Biochemist: The target is bS6m, a protein of the mitochondrial ribosome's small subunit. The site is a face of beta strands with adjoining loops, and the binder is a nanobody, numbered sequentially along its chain, as is the target.

Target sequence: MPRYELALILKAMQRPETAATLKRTIEALMDRGAIVRDLENLGERALPYRISAHSQQHNRGGYFLVDFYAPTAAVESMVEHLSRDIDVIRGNIVKHPLTQELKECEGIVPVPLAEKLYSTKKRKK

Starting nanobody: QVQLQESGGGLVQPGGSLRLSCAASGTIISDIYMGWYRQAPGKERELVASIAGKGRTAYAESVEGRFTISRDNVKNTLYLQMNSLKPEDTAMYYCRDYYYNSWGQGTQVTVSS

Predicted complex (target, then binder):
Amino acid sequence: MPRYELALILKAMQRPETAATLKRTIEALMDRGAIVRDLENLGERALPYRISAHSQQHNRGGYFLVDFYAPTAAVESMVEHLSRDIDVIRGNIVKHPLTQELKECEGIVPVPLAEKLYSTKKRKK
Amino acid sequence: QVQLQESGGGLVQPGGSLRLSCAASGTIISDIYMGWYRQAPGKERELVASIAGKGRTAYAESVEGRFTISRDNVKNTLYLQMNSLKPEDTAMYYCRDYYYNSWGQGTQVTVSS
């Protein structure tokens, strides 16, 4: 399976709502056959311009990066899913250049979804 | 609006070096997932190098060990240091911001004797 990264901007929300949106996003990936390697919280930031998404204007957003493996066919479906989520400002999936390749891995342990979604000490600000 | 401007391309002999720059405006690029792409005549645009987080990098096999991606958060600029250049590296080079899916206009690199 190819490796991808999801560059994700969520609307600024309280921690429980952010966690719920991230959980929903990770579950949508896994439902499409993805194996999630990592979720990185890059923090809430001012957006470079006011962005309209789903009839709301946003000045700030939460930046995340999701590292995962998935079937190639799942990527377009996942992008469409993200475009319909009212709490997602931007969701772009890019293919990772595979310089140190999955073939030599002895296995990829999926990131425990609940621990990542509810462990917020590194996700704050 | 996010805008990216590449520079630093030019004509260089095989074995030479160049450093490409991608100046960003309208956004702060620190920790933002970004990449360099190239497109040779008659070929599809291909990923050359990417940088994410606090410096996690990845490279295409064809350039690994020769090219280095980096960024200067003070100057808000992404770099590609290209060493040991080969004629096969001749292409238009573009930078890309993955969060806003923005591209620069490109800078030409030509490696020829």

Structural biologist: The target's strands present a largely hydrophobic patch around A7, I9, Y63 and L65, along with acidic E5 and E40 and basic R45 and R90. Its loops add P48 and P97. All structures and outcomes here are computed rather than measured, so real binding may differ. Each mutant is compared with the parent sequence, meaning the best design so far.

Biochemist: Does Y98→H, in the binder's CDR3, enhance affinity?

Structural biologist: Yes, predicted affinity is enhanced, and the swap is kept. Both residues lie against target V94 and hydrogen-bond through their backbone to target N92, so local contacts don't explain the gain. Elsewhere, target R45 trades a salt bridge with binder D31 for a hydrogen bond to the backbone of binder I28, and binder A58 meets target H96.

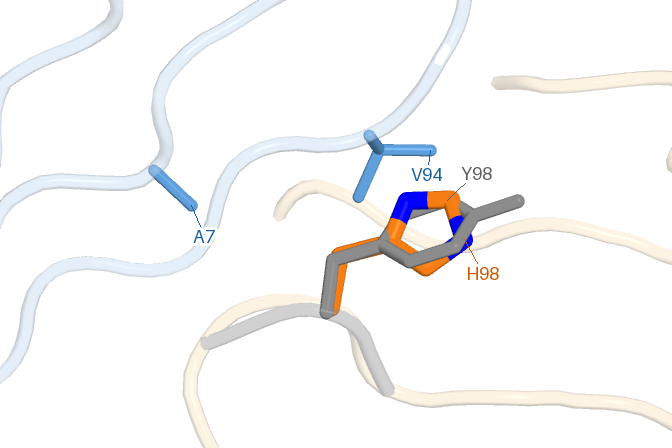
Y98→H, with the old side chain gray, the new one orange, and target A7 and V94 blue. Here and below, any dashes link polar atoms that lie close in one sampled model; the text goes by what most predictions agree on, which may be fewer bonds.

Biochemist: Does Y99→R, next door, hurt or help?

Structural biologist: It hurts badly in the prediction. The tyrosine nestles among target A7, L8, I9, L42 and Y63, whereas the mutant cannot be placed reliably. A charged side chain probably suits that hydrophobic patch poorly.

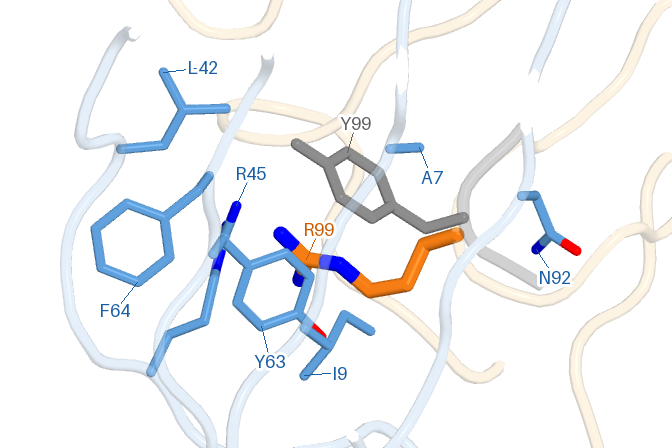
Y99→R laid onto the parent's pose, among target A7, I9, L42 and Y63.

Biochemist: Do I32→S in CDR1 and N101→Y in CDR3 leave affinity intact?

Structural biologist: Yes, modelled affinity is about the same, and the parent sequence stays. Serine gives up isoleucine's contact with target R45 and Y63, while binder position 101 exchanges a hydrogen bond to target N92 for packing against R90. The effects may cancel, or both may be small.

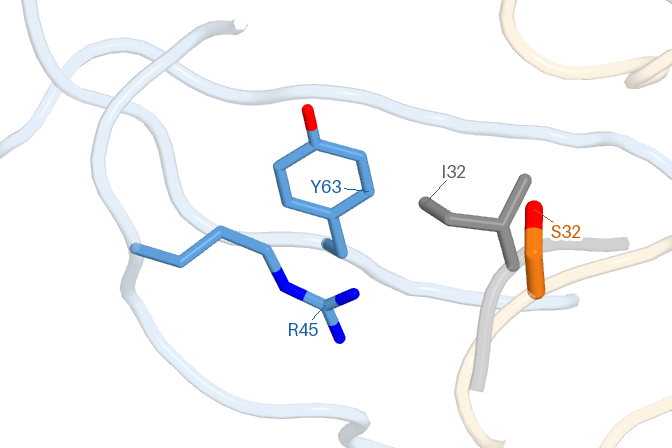
I32→S beside target R45 and Y63.

Biochemist: Would I28→D in CDR1, with Y99→R and Y100→M in CDR3, leave binding unaffected?

Structural biologist: No, binding is expected to drop sharply, and no dependable pose emerges. In the parent sequence, the I28 backbone bonds to target R45, and binder Y100 lies against target I9, P48, I51 and Y63. Y99→R was damaging alone and could account for this, so the other swaps can't be judged.

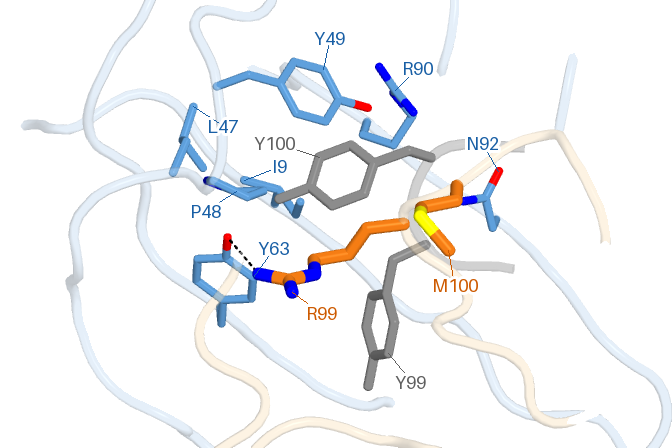
Y99→R and Y100→M with target I9, P48, Y63 and N92.

Biochemist: Does the Y99→F mutant bind more tightly than the parent sequence?

Structural biologist: Yes, it is predicted to, and it becomes the parent sequence. Removing the hydroxyl costs a hydrogen bond to the backbone of target F64, and the bond to target N92 goes too. But the ring keeps its hydrophobic neighbors and adds target L65. The hydroxyl's bond may not have repaid the cost of taking it out of water.

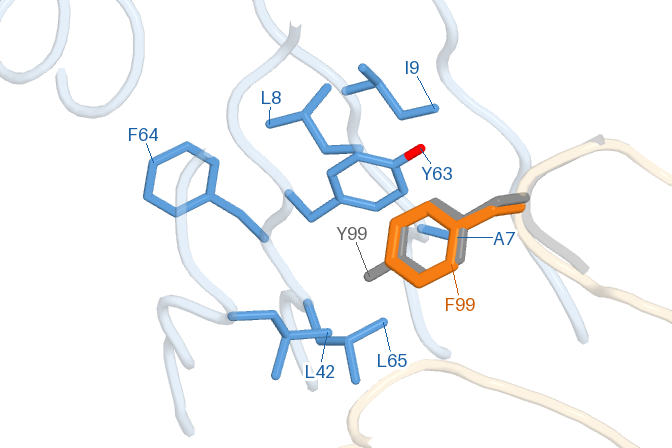
Y99→F among target A7, I9, L42, Y63, F64 and L65.

Biochemist: Any binding benefit from I32→Y with H98→W?

Structural biologist: None, the pair is a large predicted liability. Binder position 32 only skims the target before and after, and tryptophan keeps histidine's contacts with target N92 and V94. Extra bulk may be the trouble, but the contacts don't show why, or which swap is responsible.

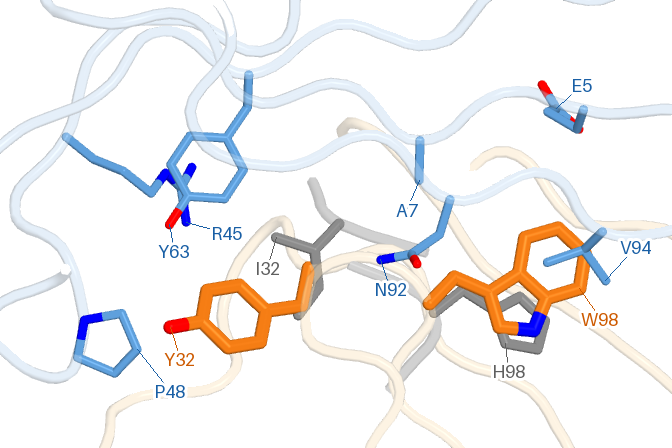
H98→W and I32→Y with target P48, Y63, N92 and V94.

Biochemist: Does A52→S, in CDR2, enhance affinity?

Structural biologist: No, computed affinity is greatly diminished. Either residue just grazes target L65, so the contacts offer no explanation. Perhaps a hydroxyl is costly in a spot where it finds no polar partner.

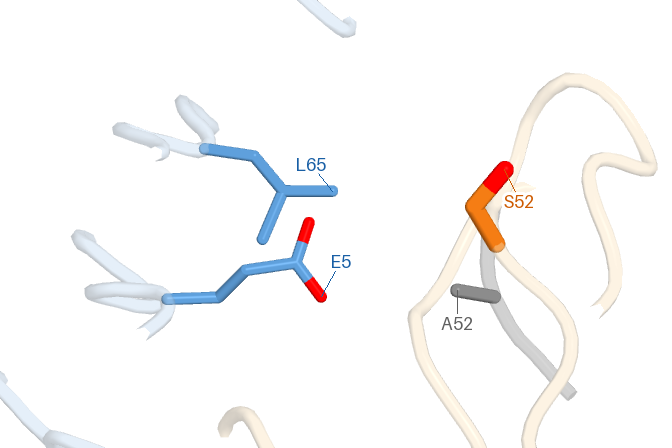
A52→S near target E5 and L65.

Biochemist: Back in CDR3, does F99→V hurt or help?

Structural biologist: It hurts severely in the model, leaving the binding pose uncertain. Phenylalanine spans target A7, L8, I9, L42, Y63 and L65. Valine is also hydrophobic, but presumably too short to fill that space.

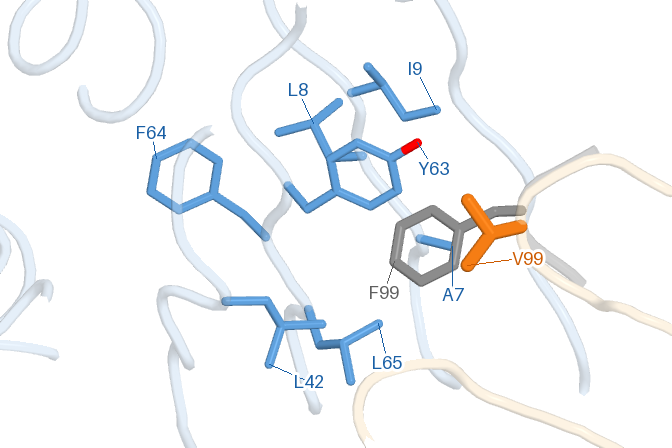
F99→V among target A7, I9, L42, Y63 and L65.

Biochemist: Does K54→R, in CDR2, leave affinity intact?

Structural biologist: Yes, predicted affinity is essentially level, so the swap isn't adopted here. Lysine hardly reaches target E40, while arginine forms a salt bridge with it, and binder Y100 loses touch with target I51. Salt bridges compete with water, which may be why this one brings no net gain.

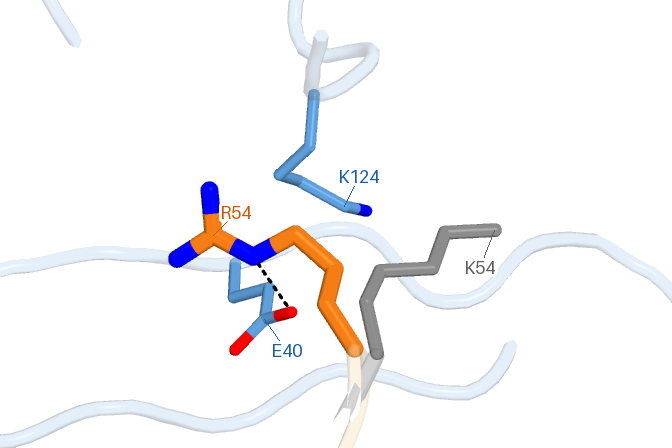
K54→R with target E40 and K124.

Biochemist: Is it true that A52→G with the reversion H98→Y would leave binding unaffected?

Structural biologist: No, modelled binding falls steeply. Glycine loses alanine's light touch on target L65, while tyrosine keeps the contacts with target N92 and V94. The reversion undoes an earlier gain and glycine may loosen CDR2, but their shares can't be separated.

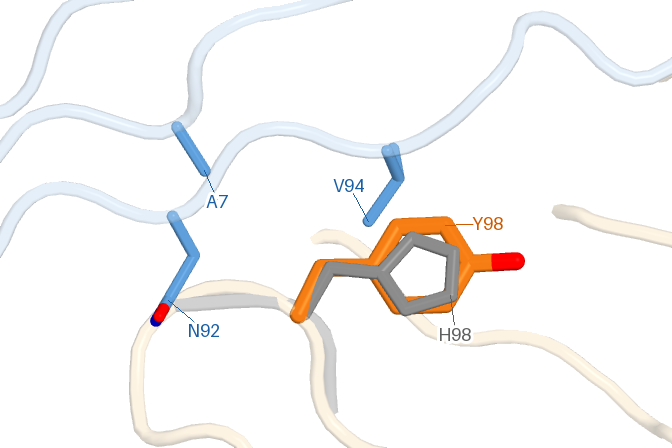
H98→Y beside target A7, N92 and V94.

Biochemist: Does the H98→F mutant bind more tightly?

Structural biologist: No, predicted binding is essentially unchanged, and histidine stays. Phenylalanine makes the same contacts with target N92 and V94, and the backbone of binder F99 regains its bond to N92. This suggests that a modest ring suffices, and that tyrosine's drawback may be its hydroxyl.

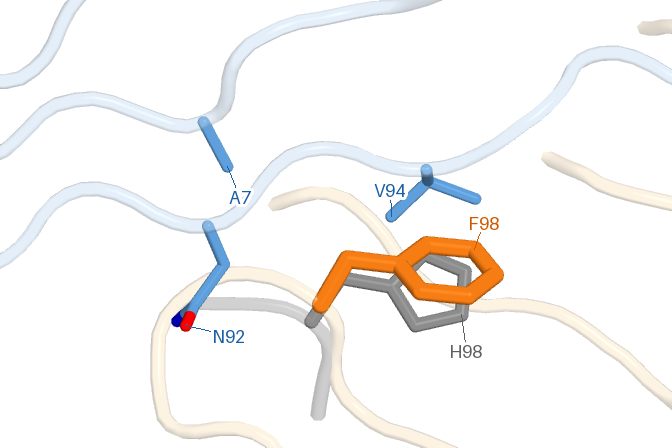
H98→F beside target A7, N92 and V94.

Biochemist: Any benefit from combining K54→R and A58→F in CDR2 with Y100→L in CDR3?

Structural biologist: Yes, a predicted benefit, and all three enter the parent sequence. Binder R54 engages target E40 through a salt bridge and a backbone hydrogen bond. Binder F58 rests on target H96, where alanine touched P97. Leucine gives up tyrosine's contacts with target I9, Y49, I51 and Y63, but keeps P48 and bonds through its backbone to R90. K54→R alone was neutral, so the gain probably involves the other swaps, though neither is isolated.

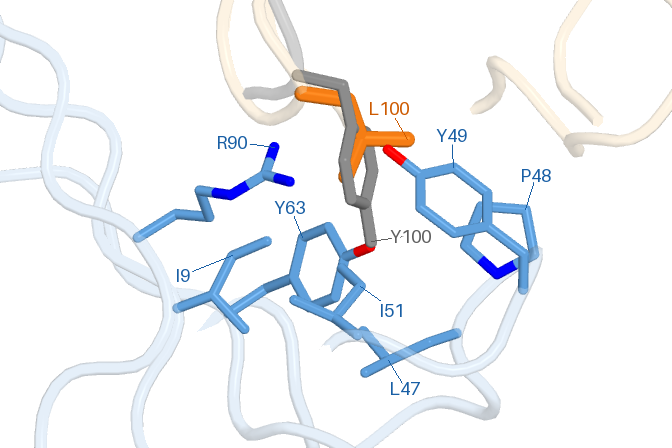
Y100→L among target I9, P48, Y49, Y63 and R90.

Biochemist: Does G26→P, in CDR1, enhance affinity?

Structural biologist: No, computed affinity is comparable, and glycine stays. Proline settles against target P48, which glycine only brushes, but binder T27 loses its own contact there and binder Q1 leaves target Y49. It looks like an even trade.

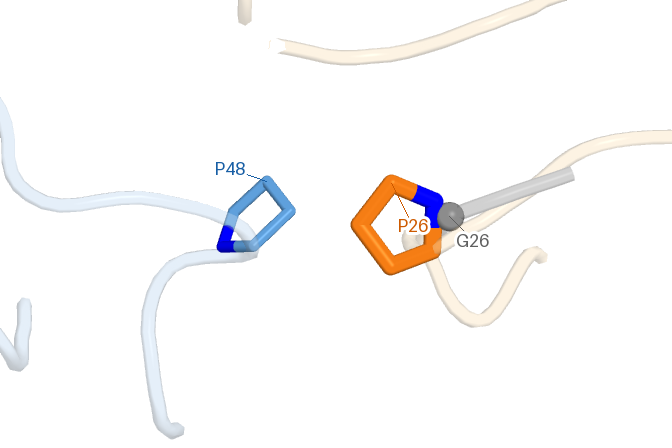
G26→P next to target P48.

Biochemist: Do Y33→K in CDR1, plus R56→K and Y59→K in CDR2, hurt or help?

Structural biologist: They are predicted to hurt a great deal. Binder K33 gains a salt bridge to target E5 but lacks tyrosine's packing on L65 and V94. Binder K56 loses arginine's bridges to target E5 and E40, and binder R54 also lets go of E40. Position 59 stays at the fringe. Both lost packing and lost charge pairing could contribute.

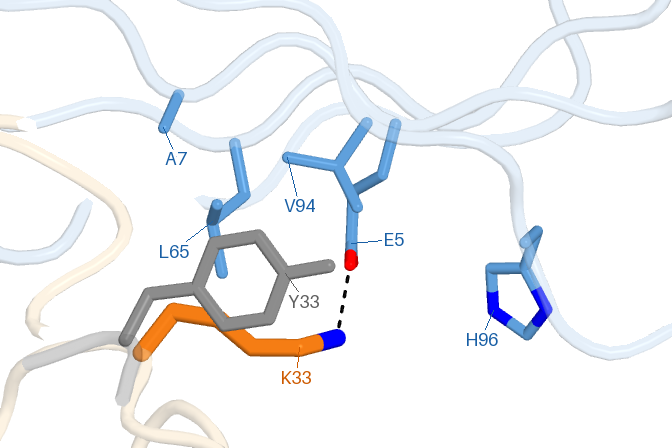
Y33→K with target E5, L65 and V94.

Biochemist: Does Y59→H alone leave affinity intact?

Structural biologist: No, predicted affinity drops. Tyrosine lightly touches target P97 and T99, histidine only P97, and binder Q1 loses contact with target Y49. Such marginal changes don't clearly explain the result.

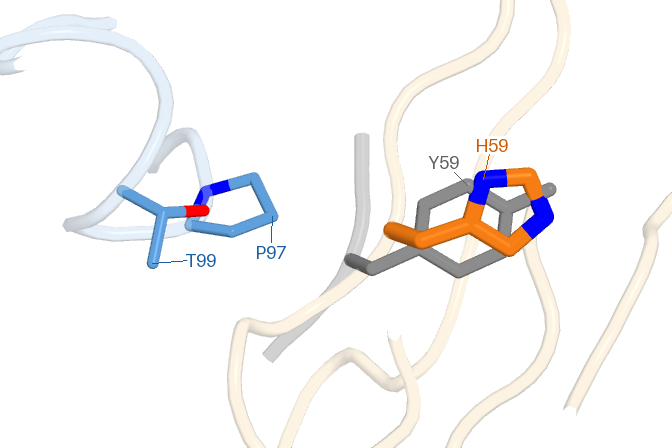
Y59→H near target P97 and T99.

Biochemist: Would S30→Q in CDR1 with A52→V in CDR2 leave binding unaffected?

Structural biologist: No, binding is expected to rise, and both swaps are carried forward. Glutamine keeps serine's backbone hydrogen bond to target R45. Valine sits against target E5, where alanine merely grazed L65, and binder R56 gains a salt bridge to target D67. Better filling by a nonpolar group would fit the poor serine and glycine mutants, but valine's effect can't be separated from glutamine's.

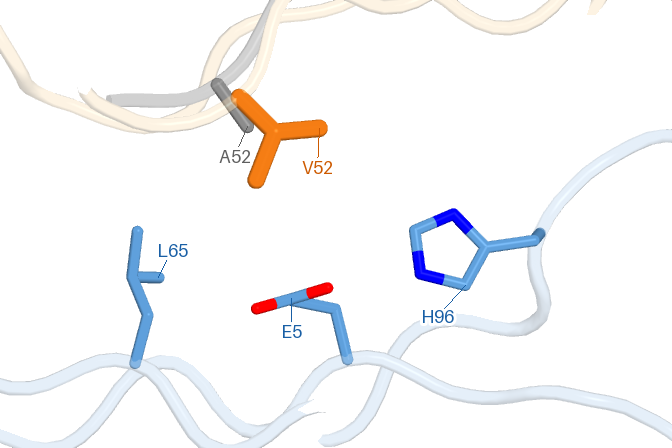
A52→V with target E5, L65 and H96.

Biochemist: Does the CDR3 mutant L100→E bind more tightly than the parent sequence?

Structural biologist: No, modelled binding is weaker, so leucine stays. Glutamate still touches target P48, and forms a hydrogen bond to Y49 and a salt bridge to R90. However, binder V2 and T27 lose their packing on target Y49 and P48. The new polar bonds may not repay placing a charge beside this hydrophobic surface.

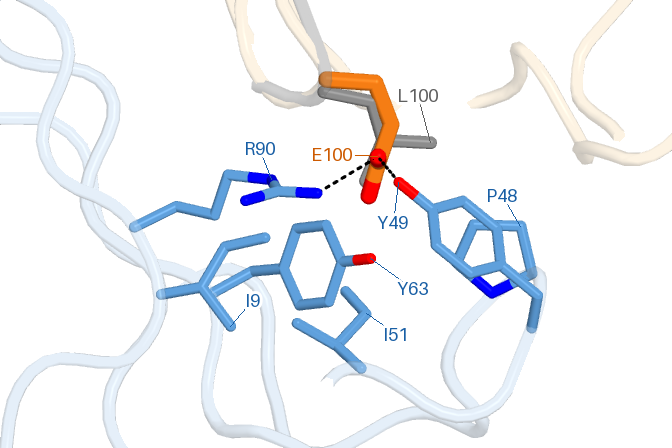
L100→E among target P48, Y49, Y63 and R90.

Biochemist: Which design comes out best overall?

Structural biologist: The one carrying S30→Q, A52→V, K54→R, A58→F, Y98→H, Y99→F and Y100→L. It is predicted to bind far better than the starting nanobody, with a confidently modelled interface.

Final sequence: QVQLQESGGGLVQPGGSLRLSCAASGTIIQDIYMGWYRQAPGKERELVASIVGRGRTFYAESVEGRFTISRDNVKNTLYLQMNSLKPEDTAMYYCRDHFLNSWGQGTQVTVSS

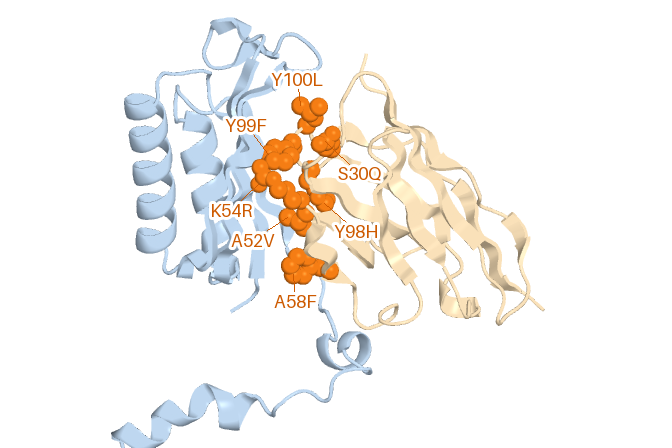
The final complex, with the target pale blue, the binder pale orange and side chains that differ from the start as orange spheres.

Biochemist: So what does this target want from a binder?

Structural biologist: The predictions favor a CDR3 anchored by phenylalanine at 99, in the target's patch around A7, I9, L42, Y63 and L65. On either side, they favor histidine or phenylalanine at 98, against target V94, and leucine over glutamate at 100, against target P48.

The best design also sets binder R54 and R56 against the acidic group of target E5, E40 and D67. Binder Y33 covers target L65 and V94, a small nonpolar V52 meets target E5, and an aromatic F58 lies on target H96 and P97. Support for these choices comes mostly from combined swaps, so each is less certain.

The predictions argue against arginine or valine at binder position 99, serine at 52 and histidine at 59. More tentatively, they disfavor enlarging 32 and 98 together, or putting lysines at 33, 56 and 59. At this site, a close nonpolar fit seems to count for more than an added hydrogen bond or salt bridge alone.